The target, a DUF3168 domain-containing protein from Hyphomicrobiales: MSAPSHELVGLATARLRTYAPLTALIGANRVFLRVPDEERPPYVAMGEAVTRRSDVTCRRSTTVDLTVHAYSISSNSLQDVRAIADAVATALHDYPLALPTKRLVTLEHHGERVFYDVDGITGHAVVDFAAIIETP

The starting nanobody, numbered sequentially rather than by an antibody scheme: EVQLVESGGGLVQAGESLRLSCAASGSISDLYLAGWYRQPPGKQREGVAAISDDGSTDYAESVKGRFAISKANAKNTVYLQMNSLRPEDTAVYYCKVFTASDDYWGQGTQVTVSS

Co-folded model of the target and the binder:
């Protein structure tokens, strides 16, 4: 069982790692499936991928909600983390990820939330996506 | 930095078997997902098989029952066993490995199946 969410997360991560507008903002090799200990912003971390039951189940499809997290430290503003979030949204919205054993039908950006983390200094964005994935 | 080297390709007759290997130059103990893709002559690259970090596998419909993906973590290697080969399996085969911090492609190995 290679779950649709597992393939989606892997390929979305690879896409983000190679998307030049994003790497220009955060640097190379700064998109993580698991954030290294004591990693300092800026970076992007893959969030939860939640499988939902599809309303249109006759095509063997699965809906996956994917979150992507961006972090940046700026002295008085959330502008840096907003720019990172926009690059993430642009990289993935409608992007045709070539999943190894599934077919990606849609991948849509659904919105984001931008705020300071509990430490009061780290800007944090949560970028939401919904994917429809068919299993042959 | 990790590099992947595919091997095991070649020319075979229809019905025969090949085993492809994808050896990593460094540890892939934090592997999240590995897959095999292929690019047939004149066509776009297409997915073939995947193996997850928990060992679960899946396959494209066209190869299901004939191909088997596996991994040997101690050897940092991912395998694709290809049985009952057909002329339409002719392609350059690529492995892809996704880890916690990076992802890697192999250079590709040619598989040619003659009738």
């Amino acid at each position: 069982m290679s779950a649709p969410s597992h393939e989606l997360v892997g390929l979305a991560t690879a896409r983000l790692r190679t998307y030049a507008p994003l790497t220009a903002l955060i640097g190379a090799n700064r998109v993580f499936l698991r954030v290294p200990d004591e990693e300092r912003p800026p970076y992007v971390a893959m969030g939860e991928a939640v499988t939902r039951r599809s309303d249109v189940t006759c095509r063997r499809s699965t809906t996956v909600d994917l979150t992507v997290h961006a972090y940046s430290i700026s002295s008085n503003s959330l502008q840096d983390v907003r720019a990172i979030a926009d690059a993430v949204a642009t990289a993935l919205h409608d992007y045709p990820l070539a999943l190894p054993t599934k077919r990606l039908v849609t991948l849509e950006h659904h919105g984001e939330r931008v705020f300071y983390d509990v430490d009061g200094i780290t800007g944090h964005a949560v970028v939401d996506f919904a994917a429809i994935i068919e299993t042959p | 930095e990790v590099q992947l080297v595919e091997s095991g390709g070649g020319l075979v007759q229809a019905g025969e078997s090949l085993r492809l290997s994808c050896a990593a130059s460094g540890s892939i103990s934090d592997l999240y997902l590995a897959g095999w893709y292929r690019q047939p002559p004149g066509k776009q690259r297409e997915g073939v098989a995947a193996i997850s970090d928990d060992g679960s596998t899946d396959y494209a419909e066209s190869v299901k029952g004939r191909f088997a993906i596996s991994k040997a973590n101690a050897k940092n290697t991912v395998y694709l066993q290809m049985n009952s080969l057909r002329p339409e399996d002719t392609a350059v085969y690529y492995c892809k490995v996704f880890t916690a911090s990076d992802d890697y492609w192999g250079q590709g190995t040619q598989v040619t199946v003659s009738s």

The site centred on a target helix running from His6 to Arg17. Around it lay the target's N-terminus, a loop carrying Phe32 and Leu33, and another carrying Pro100, Thr101 and Lys102. Every structure and binding effect described here was computed, not measured.

Round 1 changed the binder's tyrosine 32 to arginine and serine 56 to methionine. Tyr32, in CDR1, had hydrogen-bonded to target His6 and rested against Val9, Gly10 and Leu33, while Ser56, in CDR2, touched target Met1. The predicted result was a large loss, and no reliable complex emerged. A flexible, charged arginine may suit that mostly nonpolar patch poorly, though either swap could be responsible.

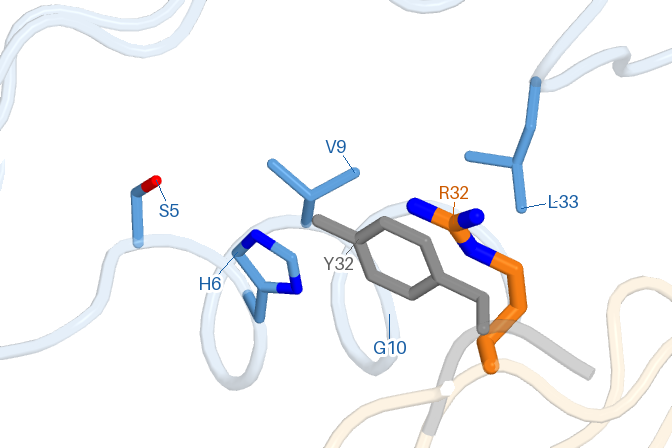
Tyrosine 32 to arginine by target His6, Val9, Gly10 and Leu33, with the old side chain gray, the new one orange and the target blue. The close-ups each come from a single predicted structure, whose polar contacts are dashed; some don't hold up in repeat predictions, and the text doesn't count them.

Round 2 tried serine 101 to asparagine and aspartate 102 to leucine in CDR3. Both old residues had bonded to target Arg17 through their backbones, and Ser101 also touched target Phe32. Predicted binding was essentially unaffected. The replacements only grazed Arg17, suggesting those two bonds were dispensable here.

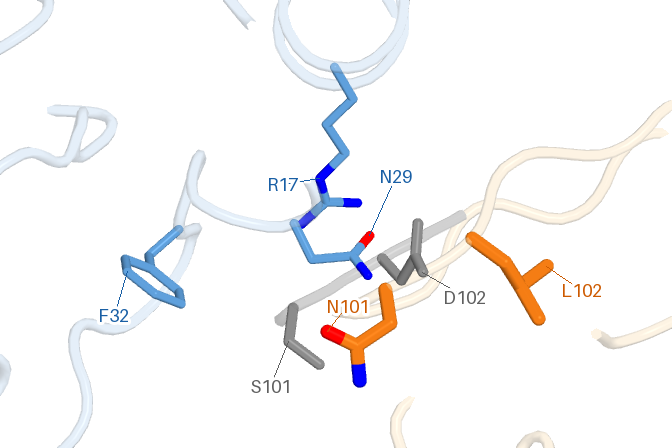
Serine 101 to asparagine and aspartate 102 to leucine near target Arg17 and Phe32.

Round 3 swapped tyrosine 59 to serine, at a CDR2 position that just brushed target Thr101. In the model this was an improvement, and it became the best design so far. Serine made equally little contact, so the interface offered no clear explanation.

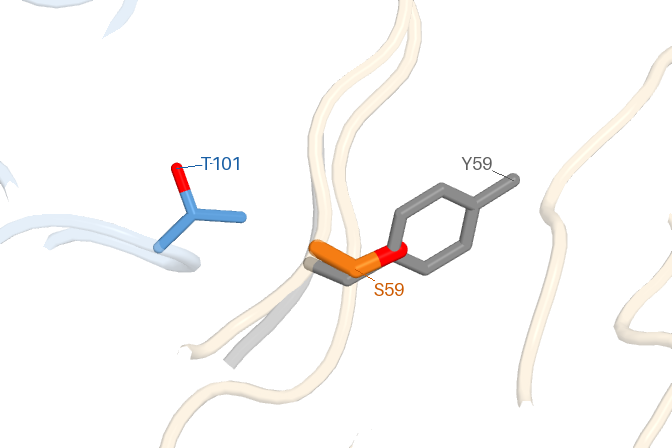
Tyrosine 59 to serine beside target Thr101.

Round 4 changed phenylalanine 98 to methionine in CDR3, where the ring had lain against target Gly10, Leu11 and Ala14. With methionine in place, computed binding was about level with the best design so far, and the swap was not kept. It still covered Gly10 and Leu11, so this greasy stretch of helix apparently did not require a ring.

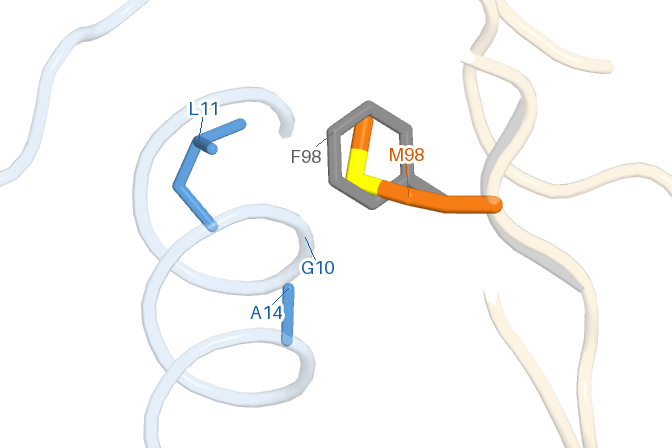
Phenylalanine 98 to methionine against target Gly10, Leu11 and Ala14.

Round 5 paired alanine 50 to leucine with aspartate 103 to methionine. Ala50, in CDR2, had sat against target Pro100, while Asp103, in CDR3, touched target Ala14 and formed a salt bridge with Arg17. The predicted effect was much weaker binding, with no trustworthy pose. Crowding at the proline, removal of the charge, or both could account for it.

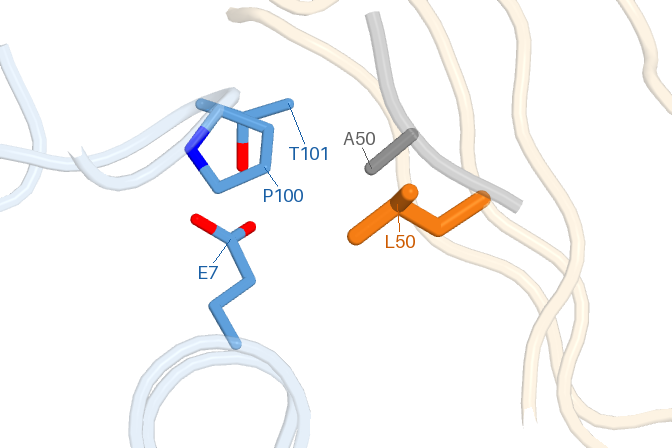
Alanine 50 to leucine near target Glu7, Pro100 and Thr101.

Round 6 made two swaps, phenylalanine 98 to isoleucine and aspartate 102 to asparagine. The old residues had supplied packing on the target helix and a backbone bond to its Arg17, respectively. The prediction was a gain, and both were carried forward. Ile98 covered target Gly10 and Leu11, and Asn102 kept the bond. A compact, branched side chain may fit the helix well, but neither swap was tested alone.

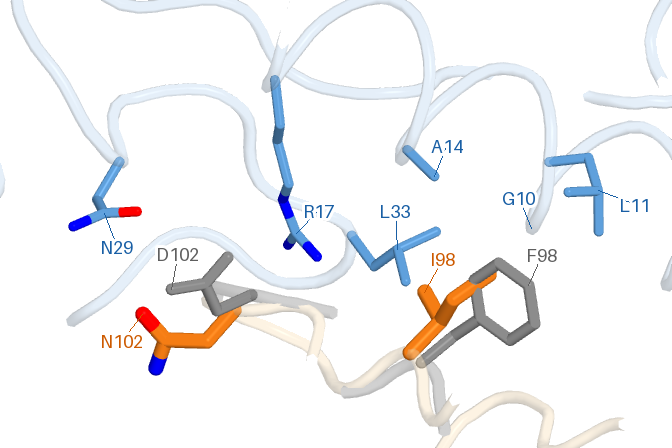
Phenylalanine 98 to isoleucine and aspartate 102 to asparagine by target Gly10, Leu11 and Arg17.

Round 7 tried aspartate 58 to glutamate and isoleucine 98 to leucine. Asp58, in CDR2, had touched target Met1 and Thr101 and paired with Lys102, while Ile98 lay on the helix. Modelled binding suffered. Glu58 kept the salt bridge but left Met1, and Leu98 traded target Leu11 for Ala14. The binder's Asp53 also lost a hydrogen bond to target His6, while its Tyr32 gained one. With the chemistry so similar, shape probably mattered.

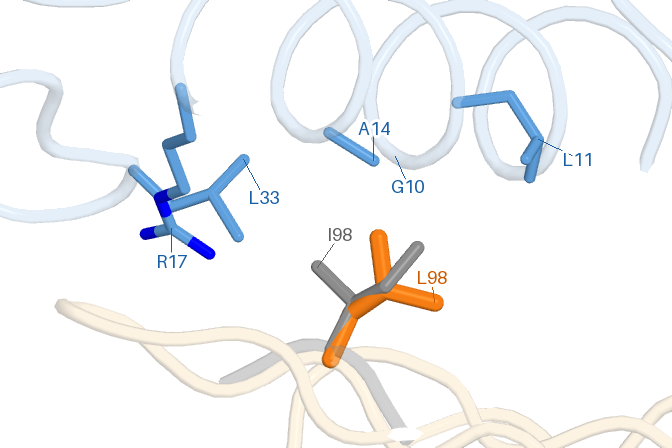
Isoleucine 98 to leucine near target Gly10, Leu11 and Ala14.

Round 8 changed serine 52 to threonine and threonine 57 to tryptophan in CDR2. Ser52 had touched target His6, and Thr57 had bonded to target Met1, backbone to backbone. The pair came out as a predicted improvement and joined the best design so far. Thr52 now also reached target Ser2, and Trp57's backbone bonded to both Met1 and Ser2. A closer hold on the N-terminus may have outweighed a hydrogen bond lost between the binder's Tyr32 and target His6.

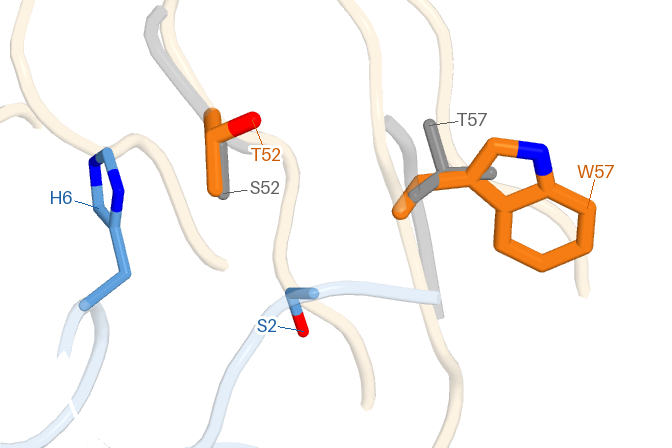
Serine 52 to threonine and threonine 57 to tryptophan by target Ser2 and His6.

Round 9 turned serine 59 to tyrosine again, where serine had only skimmed target Thr101. With the ring restored, expected binding was weaker than for the best design so far. Tyrosine made little contact itself, but the binder's Thr52 lost target Ser2 and its Glu61 lost target Pro136. The effect was perhaps indirect, through how the neighbouring residues sat.

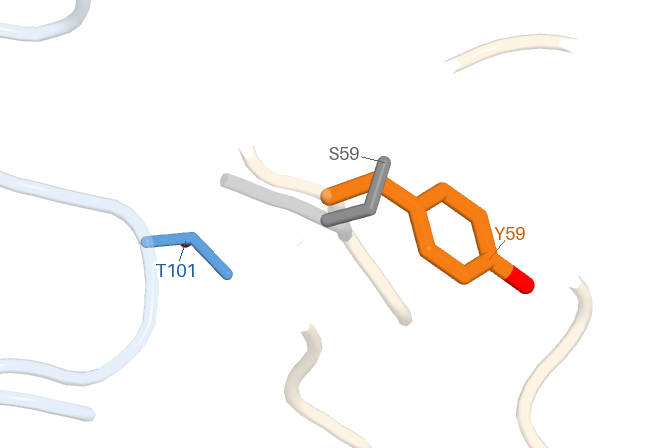
Serine 59 to tyrosine beside target Thr101.

Round 10 combined tyrosine 32 to isoleucine with serine 101 to aspartate. Tyr32 had spanned target His6, Val9, Gly10 and Leu33, and Ser101 had met target Arg17 and Phe32. Binding was predicted to get far weaker. Ile32 held only target Leu33, and Asp101 made marginal contact despite the nearby positive charge of Arg17. Isoleucine probably could not cover the helix as a flat ring did.

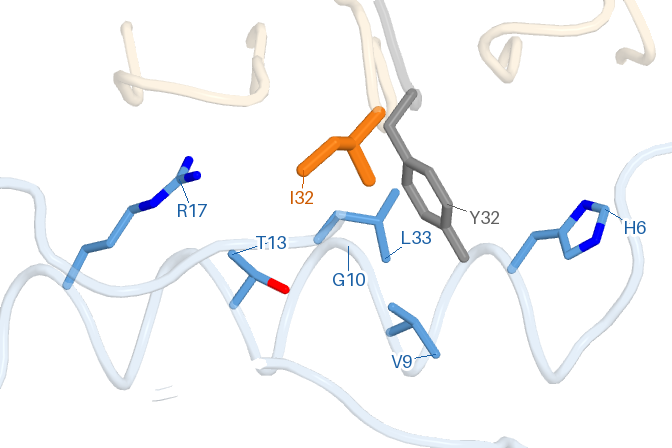
Tyrosine 32 to isoleucine near target His6, Val9, Gly10 and Leu33.

Round 11 tried serine 101 to methionine and aspartate 103 to tyrosine. Both old residues had engaged target Arg17, by a backbone bond and a salt bridge respectively. The computed verdict was a loss. Met101 touched target Phe32 and Tyr103 touched target Ala14 and Thr18, but neither held Arg17. Extra packing seemed a poor substitute for the charge pair.

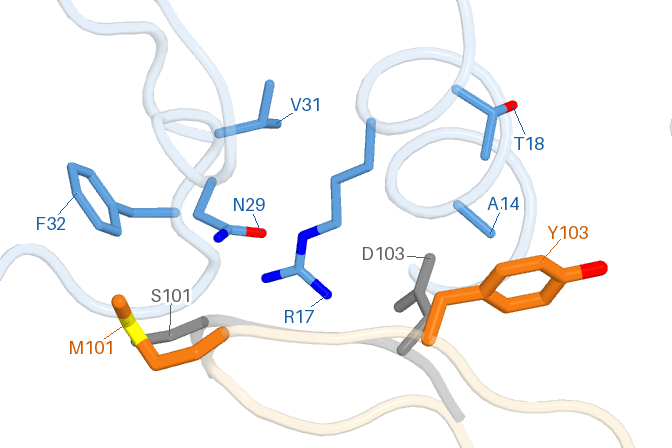
Serine 101 to methionine and aspartate 103 to tyrosine around target Ala14, Arg17 and Phe32.

Round 12 swapped tyrosine 32 to phenylalanine and serine 56 to arginine. Tyr32 had covered the patch around target His6, while Ser56 by now hardly reached the target's N-terminus. Predicted binding held steady, and neither swap was kept. Phenylalanine preserved all of tyrosine's contacts and Arg56 touched target Met1, suggesting that the hydroxyl was expendable.

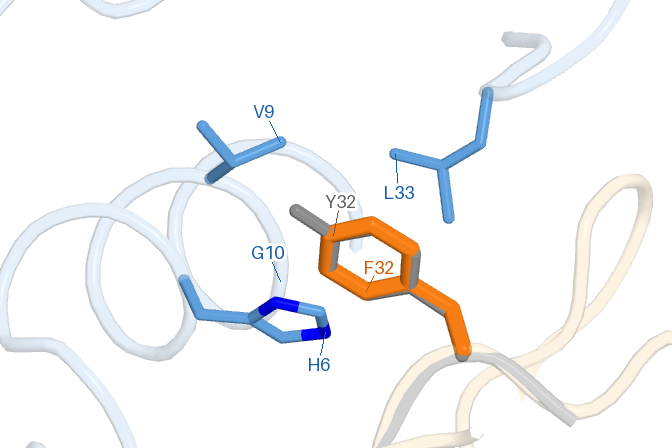
Tyrosine 32 to phenylalanine against target His6, Val9, Gly10 and Leu33.

Round 13 changed the binder's leucine 33 to glutamine in CDR1, where it had leaned on target Glu7. In the model this was a major setback. Glutamine still touched Glu7, and the binder's Thr52 slipped off target Ser2. Those small changes hardly explain the drop, though a polar amide may be costly to bury there.

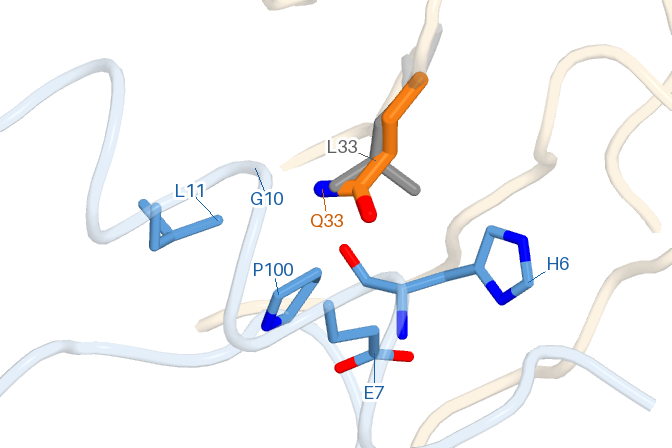
Leucine 33 to glutamine near target His6, Glu7 and Leu11.

Round 14 paired tyrosine 32 to isoleucine with aspartate 103 to phenylalanine, replacing the ring on target His6 and the charge facing target Arg17. With both in place, computed binding was far weaker than for the best design so far. Ile32 kept only target Leu33, and Phe103 only target Ala14. CDR3 also lost backbone bonds to target Leu33 and Arg17, so the disruption apparently spread beyond the two swaps.

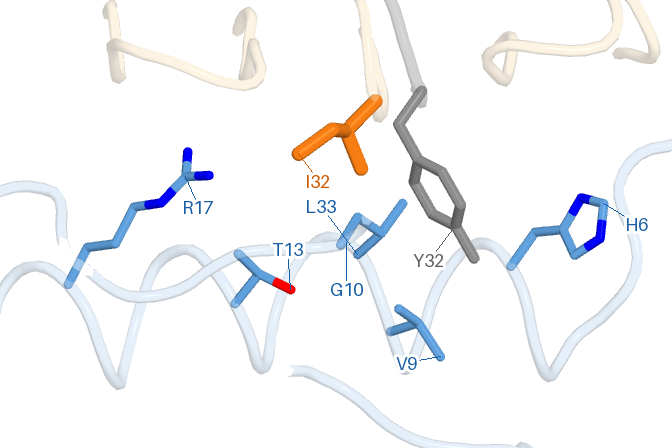
Tyrosine 32 to isoleucine by target His6, Gly10 and Leu33.

Round 15 tried leucine 33 to threonine and serine 101 to leucine. The old leucine had touched target Glu7, and the serine had met target Arg17 and Phe32. The modelled effect was weaker binding. Thr33 left Glu7 and only grazed target His6, while Leu101 kept serine's contacts and added target Pro36. That made position 33 the likelier cause, in line with round 13.

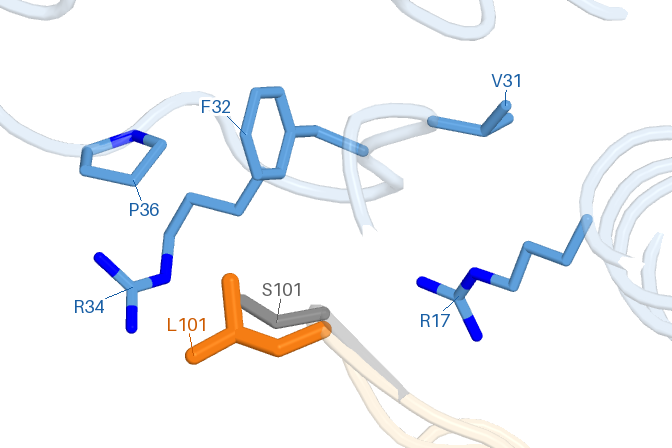
Serine 101 to leucine near target Arg17, Phe32 and Pro36.

Round 16 changed tyrosine 32 to histidine and serine 101 to tyrosine, at the positions facing target His6 and target Phe32 respectively. The prediction was no real change, so the best design so far stood. His32 kept most of the packing and bonded to the target backbone at His6 and Gly10. Tyr101 reached target Arg34 and Pro36, and the binder's Asp30 paired with Arg34. Another ring seemed acceptable at 32, but the added contacts brought no net benefit.

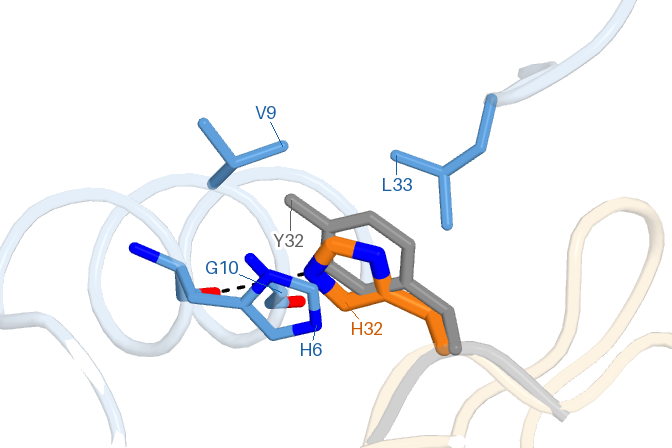
Tyrosine 32 to histidine against target His6, Val9, Gly10 and Leu33.

Round 17 combined tyrosine 32 to phenylalanine with isoleucine 98 to arginine. Both old residues had touched the target helix at Gly10. Modelled binding suffered badly, and no dependable pose was found. Since phenylalanine had been tolerated in round 12, the likelier culprit was arginine, a long, charged side chain aimed at a nonpolar surface near target Arg17.

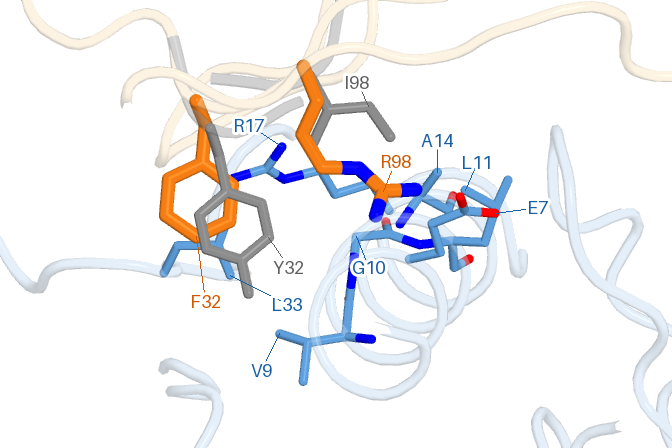
Tyrosine 32 to phenylalanine and isoleucine 98 to arginine, laid onto the earlier design's pose by target Gly10, Leu11 and Arg17.

Round 18 tried tyrosine 32 to threonine and aspartate 58 to phenylalanine. Tyr32 had covered the patch around target His6, and Asp58 had paired with target Lys102. The predicted outcome was a severe setback, with no credible complex. Losing the ring, the salt bridge or both could explain it.

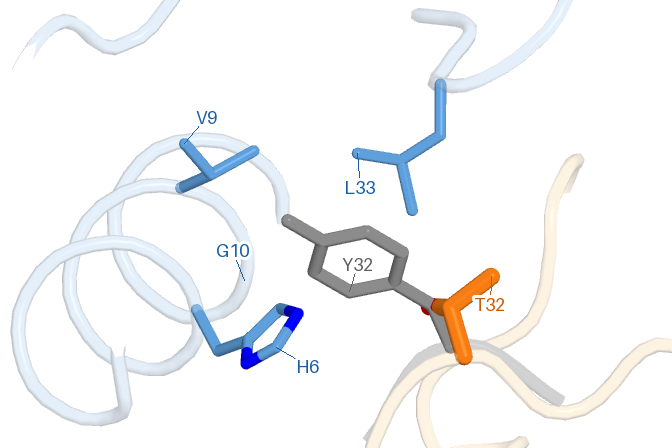
Tyrosine 32 to threonine near target His6, Val9, Gly10 and Leu33.

The best design overall came from round 8 and carried Thr52, Trp57, Ser59, Ile98 and Asn102. It had a confidently modelled interface and was predicted to bind far better than the start.

Its sequence: EVQLVESGGGLVQAGESLRLSCAASGSISDLYLAGWYRQPPGKQREGVAAITDDGSWDSAESVKGRFAISKANAKNTVYLQMNSLRPEDTAVYYCKVITASNDYWGQGTQVTVSS

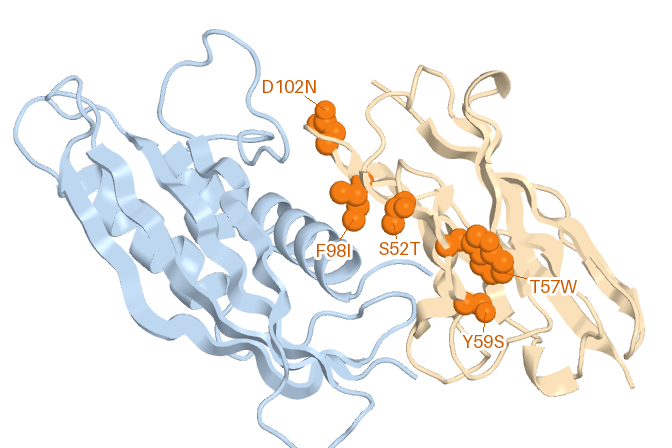
The final complex, with the target pale blue, the binder pale orange and the changed side chains as orange spheres.

On the target helix, the predictions favor a flat ring at binder position 32, leucine at 33 and a nonpolar side chain at 98, where the best design had isoleucine. They also favor aspartates at 58 and 103, facing target Lys102 and Arg17. In CDR2, they prefer serine to tyrosine at 59, and Thr52 with Trp57 along the target's N-terminus. Binder positions 101 and 102 looked more forgiving, contributing largely through the backbone.

The changes to avoid, on these predictions, are side chains without a ring at 32, polar ones at 33, arginine at 98, removal of either salt bridge, and possibly bulk at 50 against target Pro100. Most of these were tested in pairs, so only the evidence at 33 includes a swap made on its own.